# Designing a nanobody against the ribonuclease P protein

The target is the ribonuclease P protein component from Spirochaetaceae: MRKNLTKAEILRSKPEISIVFSSKVVYRTQGLHLRIVENDLGWSRVLFTTPRMFRGAVARNRARRHVREVYRLIKGQLRGHYDMAFVLYPGLYEFSDRFLQVETLLRRAEAIPQS

The starting binder is a 118-residue nanobody (VHH): QVQLVESGGGLVQPGGSLRLSCVASGFTSGIYSMNWFRQAPGKEREFVAGVIVGYNLTYYADSVKGRFTVSRDDAKNTVYLQMNSLKPEDTGVYYCKRLDSDDFRFLWGQGTQVTVSS

Predicted starting complex, target first:
Amino acid sequence: MRKNLTKAEILRSKPEISIVFSSKVVYRTQGLHLRIVENDLGWSRVLFTTPRMFRGAVARNRARRHVREVYRLIKGQLRGHYDMAFVLYPGLYEFSDRFLQVETLLRRAEAIPQS
Amino acid sequence: QVQLVESGGGLVQPGGSLRLSCVASGFTSGIYSMNWFRQAPGKEREFVAGVIVGYNLTYYADSVKGRFTVSRDDAKNTVYLQMNSLKPEDTGVYYCKRLDSDDFRFLWGQGTQVTVSS
């Protein structure tokens, strides 16, 4: 099953990003934060970003690649349509760790099924 | 308290095999990650292989793909690393690591030495 992100699935306009970051609720793990709001579209949109303190272009690109791939694997389980911003923090995180981070935050946000 | 203990290391000739075990105690059930790392003298720890428990998904470093296999026995709370076709460059201390799902802190084992030498 093809799970690539399309242009429409990328959250990129400044006003729309601002709405997501204005959410008063932030879901947190060590290494990954999520802001998430419901939208009125027929699909979900996502942004993967790194804070300024996350040094090293190679490390940032690796983290984004891992979290993007994890999201692609999980997005079929989303219960609704959301605008989401994932903020990726540095650390010794492999693909499987990033999977646990994304899954846990989406589950805590009630965006995917429990258990 | 949550603990990880590795075992099964040893001295083996090139081309040989070893099976490492990582026994966990004090963990809660759920979805979690368990990864194998190794560290050669003078080098940083490097990822070897891992599993995402709950999704039954495994992942391998390119350098070991096809030679190493991760498996588990949930009844014994154990993750295994089967290492075949061992090479001198596989020498190092092997650690298992779990990301604790309660607070997302890494938990490391003490390590087990693997030496591949003729």

The starting design sits on a target helix that presents hydrophobic Phe95, Phe99 and Leu100 among polar Ser96, Asp97, Glu103 and Thr104. All structures and binding outcomes here are predictions, with no experiment behind them.

Numbering is sequential along each chain and follows no antibody scheme. Each candidate mutates the nanobody and is compared with the parent sequence, the best design up to that point.

## 1. Positions 33, 35 and 99

Our model suggests that Ser33 to Lys, Asn35 to Ile and Leu99 to Glu together severely hinder recognition of the target. No reliable pose emerges. In the parent, CDR1 residues Ser33 and Asn35 hydrogen-bond to target Asp97, and Leu99 in CDR3 packs against it. Removing those donors while adding a nearby negative charge may be the problem.

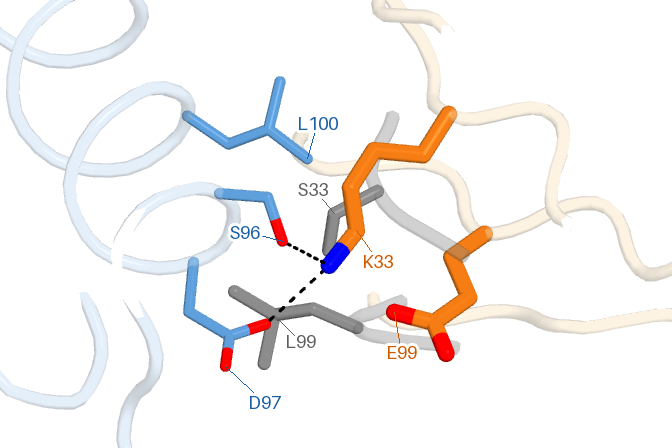
Ser33 to Lys and Leu99 to Glu near target Ser96, Asp97 and Leu100, with old side chains gray, new ones orange and target residues blue. These views use one predicted model apiece and draw its polar contacts as dashes; the description keeps to bonds found in a majority of the models.

## 2. Position 99

Here Leu99 to Gln is examined. Predicted binding is enhanced by it. Leucine lies against target Asp97 and Leu100, while glutamine keeps only Leu100. Binder Ile31 and Ser33 lose contacts, but Leu57 reaches target Phe95 and Asp102 forms a salt bridge with target Arg107. A polar side chain may sit more comfortably beside the target's aspartate. This candidate becomes the parent sequence.

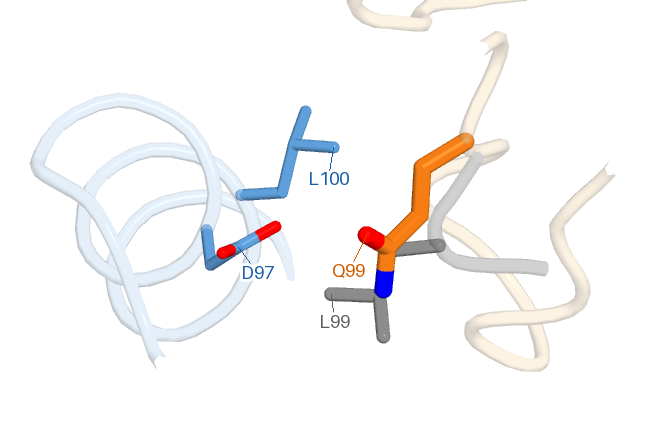
Leu99 to Gln, with target Asp97 and Leu100.

## 3. Positions 31, 52 and 101

In the variant with Ile31 to Asn, Ile52 to Met and Ser101 to Glu, the predicted interaction is greatly weakened, with no dependable pose. The parent's Ile52 packs on target Ser96 and Phe99, and its Ser101 hydrogen-bonds to target Thr104 and Arg107. Longer side chains may not fit there, though no single mutation can be blamed.

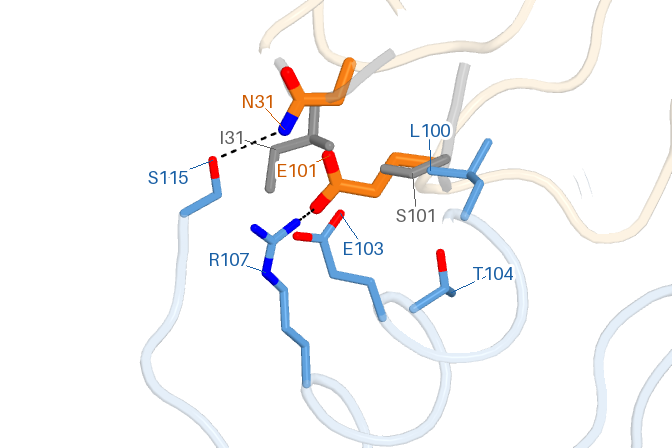
Ser101 to Glu and Ile31 to Asn, with target Leu100, Glu103, Thr104, Arg107 and Ser115.

## 4. Positions 57 and 58

Our model suggests that Leu57 to Val with Thr58 to Leu, both in CDR2, enhances recognition. Valine keeps leucine's packing on target Phe95 and Phe99 and adds Leu73, perhaps because a shorter side chain lets the loop settle closer. Position 58 makes no lasting contact before or after. Binder Ser101 gains side-chain hydrogen bonds to target Glu103 and Thr104. Both mutations are carried forward.

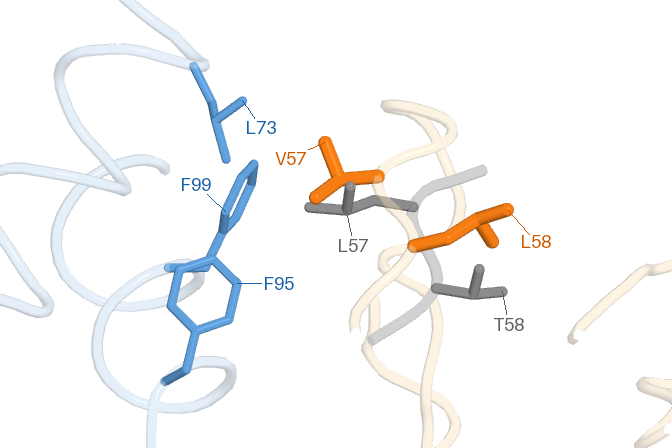
Leu57 to Val and Thr58 to Leu, with target Leu73, Phe95 and Phe99.

## 5. Positions 31, 59 and 102

Here Ile31 to Thr, Tyr59 to Phe and Asp102 to Asn are examined. Predicted binding is sharply diminished. Thr31 gains a hydrogen bond to target Glu103 as binder Ser101 loses one, and Phe59 packs as tyrosine does. Neutral Asn102 gives up the salt bridges to target Arg107 and Arg108, a plausible contributor to the drop.

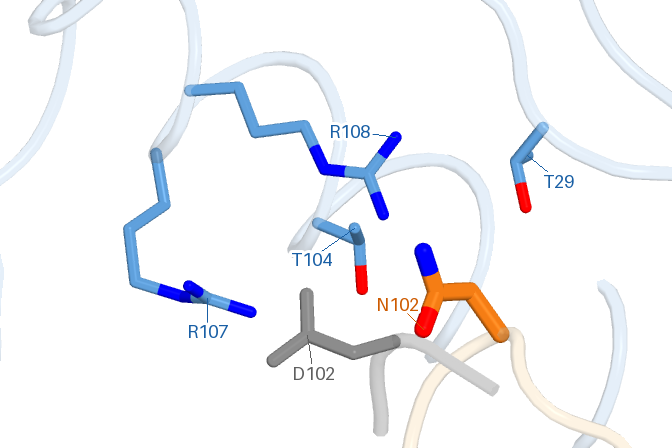
Asp102 to Asn, with target Thr104, Arg107 and Arg108.

## 6. Positions 33, 35 and 55

In the variant with Ser33 to Ala, Asn35 to Asp and Tyr55 to Trp, the predicted interaction is strengthened. Position 33 still only grazes the target, and Asp35 retains the hydrogen bond to target Ser96. In CDR2, tyrosine covers target Phe99 and Glu103, whereas tryptophan also reaches Ile74, Gln77 and Ile112 and hydrogen-bonds to Glu103. Its broader ring may offset the hydrogen bonds that binder Ser101 and Asp102 lose. All three mutations enter the parent sequence.

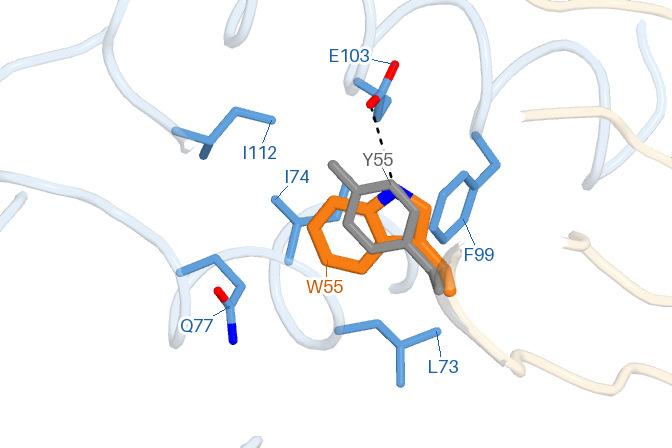
Tyr55 to Trp, with target Ile74, Gln77, Phe99, Glu103 and Ile112.

## 7. Positions 59, 101 and 102

Our model suggests that Tyr59 to His, Ser101 to Thr and Asp102 to Glu together barely affect recognition. His59 keeps target Phe95 but leaves Ser96, Thr101 settles on target Leu100, and Glu102 loses the salt bridge to target Arg107. New packing by binder Phe47 and Val57 may compensate, so that bridge seems dispensable here. The parent is retained.

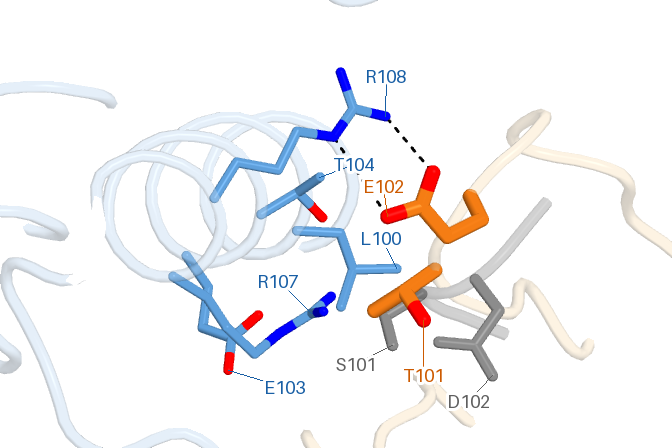
Ser101 to Thr and Asp102 to Glu, with target Leu100, Thr104 and Arg107.

## 8. Position 35

Here Asp35 to Leu is examined. Predicted binding is diminished by it. Leucine cannot replace aspartate's hydrogen bond to target Ser96, and binder Tyr59 and Gln99 also lose packing. New contacts from binder Tyr32 do not make up the difference, which suggests that position 35 needs a polar group.

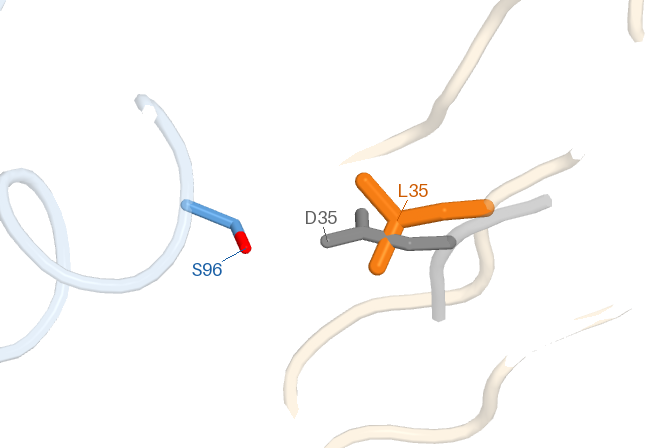
Asp35 to Leu, with target Ser96.

## 9. Position 104

In the Phe104 to Ser variant, the predicted interaction is preserved. This CDR3 phenylalanine rests on target Leu100, Gln101 and Thr104, while serine merely brushes target Gln30. Gains by binder Ala33, Phe47 and Ser101 may balance the loss, so a residue with broad contacts need not be essential. The parent keeps Phe104.

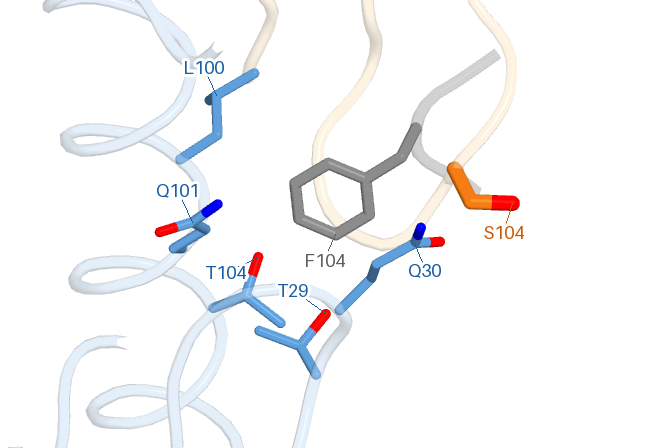
Phe104 to Ser, with target Gln30, Leu100, Gln101 and Thr104.

## 10. Positions 99 and 103

Our model suggests that Gln99 to Arg with Asp103 to Thr enhances recognition. Arginine replaces glutamine's hydrogen bond to target Asp97 with a salt bridge and still packs on target Leu100. Binder Ser101 regains its bonds to target Glu103 and Thr104. Position 103 has no stable contact either way, but both mutations make CDR3 less negative, which may suit this acidic patch. The pair joins the parent sequence.

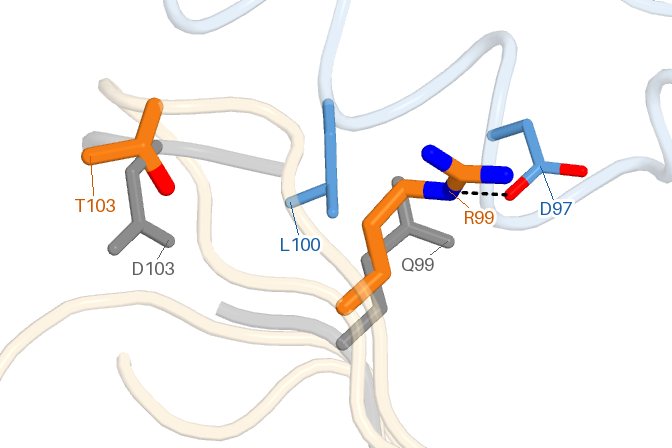
Gln99 to Arg and Asp103 to Thr, with target Asp97 and Leu100.

## 11. Positions 35 and 99

Here Asp35 to Asn and Arg99 to Val are examined. Predicted binding is essentially unaffected. Asn35 keeps the bond to target Ser96, and Val99 packs on target Leu100 without the salt bridge to Asp97. Binder Asp102 gains a bridge to target Arg108, possibly offsetting that loss. The parent is unchanged.

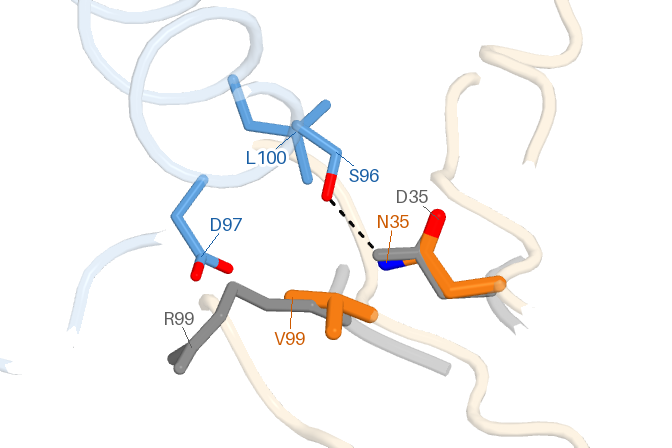
Arg99 to Val and Asp35 to Asn, with target Ser96, Asp97 and Leu100.

## 12. Positions 35 and 52

In the variant with Asp35 to Asn and Ile52 to Pro, the predicted interaction is drastically weakened, and its geometry is uncertain. Asn35 is tolerated in candidate 11, so suspicion falls on proline. It could distort CDR2 and remove isoleucine's packing on target Ser96 and Phe99.

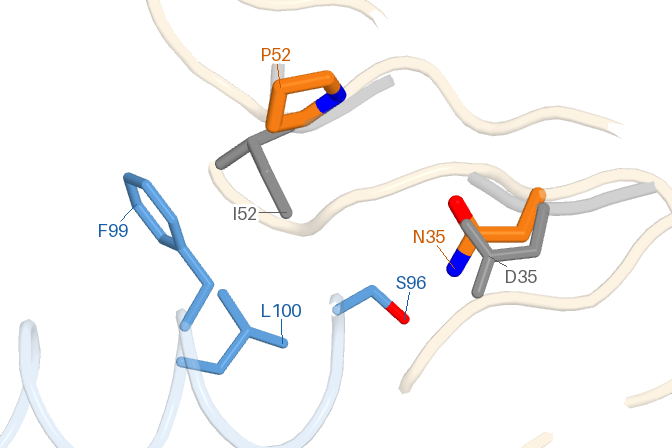
Ile52 to Pro and Asp35 to Asn, laid onto the parent's pose, with target Ser96, Phe99 and Leu100.

## 13. Position 55

Our model suggests that Trp55 to Gly strongly hinders recognition. No convincing pose remains. Glycine has no side chain to cover target Ile74, Gln77, Phe99, Glu103 and Ile112, and may also loosen the loop. As a lone mutation, it points to this position as an anchor.

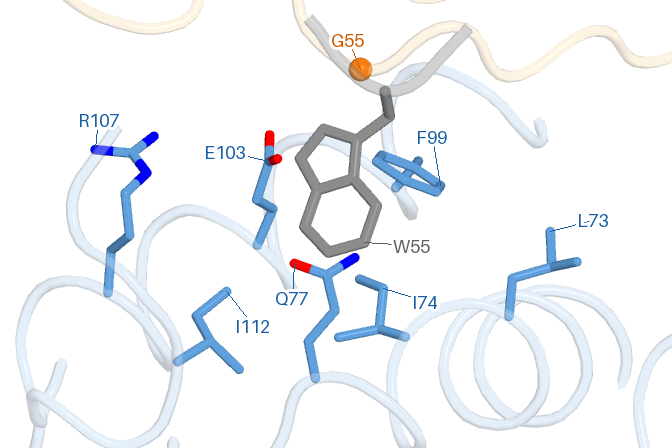
Trp55 to Gly, with target Ile74, Gln77, Phe99, Glu103 and Ile112.

## 14. Positions 97 and 100

Here Lys97 to Tyr and Asp100 to Leu, both in CDR3, are examined. Predicted binding is greatly diminished. Neither position has much target contact before or after, yet binder Ala33 loses its packing and Ser101 loses hydrogen bonds. The effect may be indirect, through loop shape or the loss of positive charge near target Asp97.

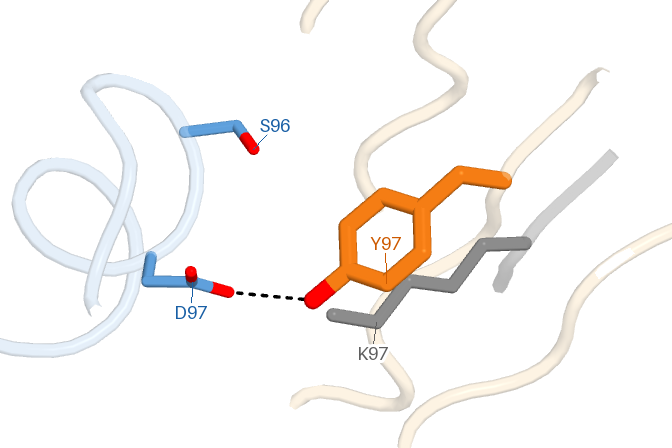
Lys97 to Tyr, with target Ser96 and Asp97.

## 15. Positions 55 and 99

In the variant with Trp55 to Tyr and Arg99 to Ala, the predicted interaction is weakened. Tyr55 hydrogen-bonds to target Glu103 but falls short of Ile74 and Ile112. Ala99 loses the salt bridge to target Asp97 and hardly reaches Leu100. Both side chains shrink, and either could account for the decline.

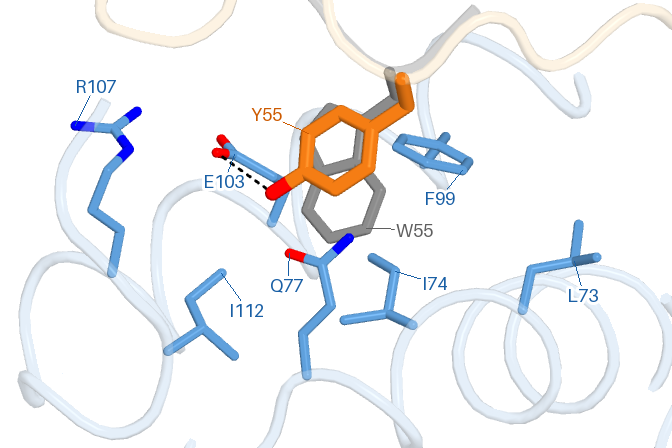
Trp55 to Tyr, with target Ile74, Gln77, Phe99, Glu103 and Ile112.

## 16. Positions 31, 35 and 57

Our model suggests that Ile31 to Phe, Asp35 to His and Val57 to Ala together badly hinder recognition, leaving no trustworthy pose. The parent residues contact target Glu103 and Ser115, Ser96, and Phe99, respectively. Rings may crowd the first two positions, while alanine may underfill the third.

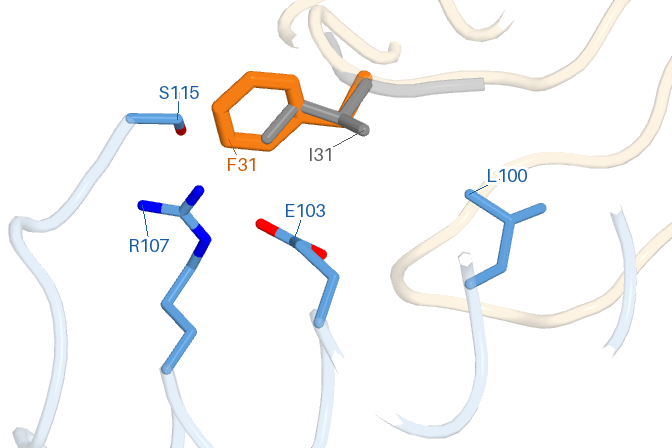
Ile31 to Phe, laid onto the parent's pose, with target Leu100, Glu103 and Ser115.

## 17. Positions 30, 35 and 99

Here Gly30 to Ser, Asp35 to Asn and Arg99 to Gln are examined. Predicted binding is steeply diminished. Ser30 in CDR1 grazes target Ser115, Asn35 keeps its hydrogen bond, and Gln99 loses the salt bridge to target Asp97. Binder Phe104 shifts from target Tyr93 and Asp97 to Thr29 and Thr104. Since candidate 11 tolerates losing the same bridge, the contacts do not explain so large a drop.

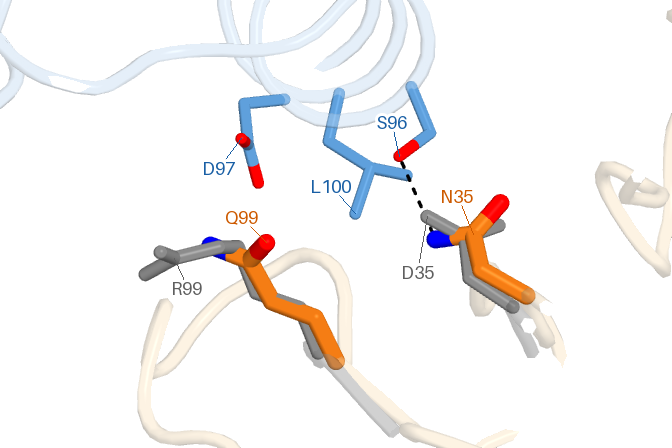
Arg99 to Gln and Asp35 to Asn, with target Ser96, Asp97 and Leu100.

## The best design

Candidate 10 is the overall best, with a confidently modelled interface and far better predicted binding than the start. It carries Ser33 to Ala, Asn35 to Asp, Tyr55 to Trp, Leu57 to Val, Thr58 to Leu, Leu99 to Arg and Asp103 to Thr.

Its sequence is: QVQLVESGGGLVQPGGSLRLSCVASGFTSGIYAMDWFRQAPGKEREFVAGVIVGWNVLYYADSVKGRFTVSRDDAKNTVYLQMNSLKPEDTGVYYCKRRDSDTFRFLWGQGTQVTVSS

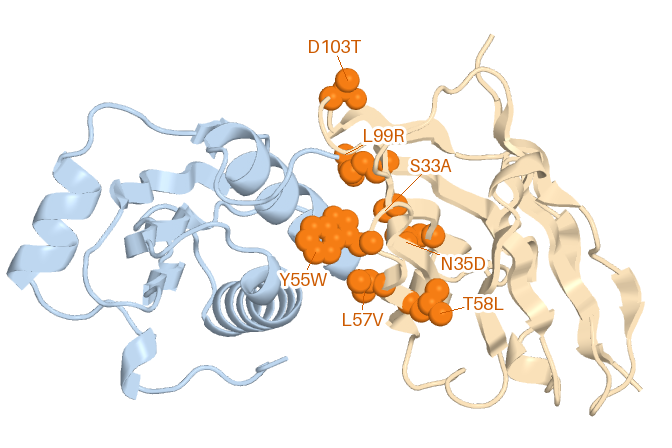
The final complex, with the target pale blue, the binder pale orange and side chains that differ from the start as orange spheres.

## What the target wants

The predictions favor a hydrophobic CDR2 around target Phe95 and Phe99. A large aromatic at binder position 55, preferably tryptophan, anchors it, supported by Ile52, Val57 and Tyr59. Position 35 does best with a small hydrogen-bonding partner for target Ser96, either aspartate or asparagine.

In CDR3, the predictions favor a side chain at position 99 that can pack on target Leu100. Arginine also pairs with target Asp97, though valine serves alongside Asn35. Binder Ser101 supplies hydrogen bonds to target Glu103 and Thr104, while Phe104 appears replaceable.

The clearest mutations to avoid are glycine at 55 and leucine at 35. Proline at 52, glutamate at 99, asparagine at 102 and replacement of Gly30, Ile31, Lys97 or Asp100 also accompany large predicted losses, but only in combination with other mutations.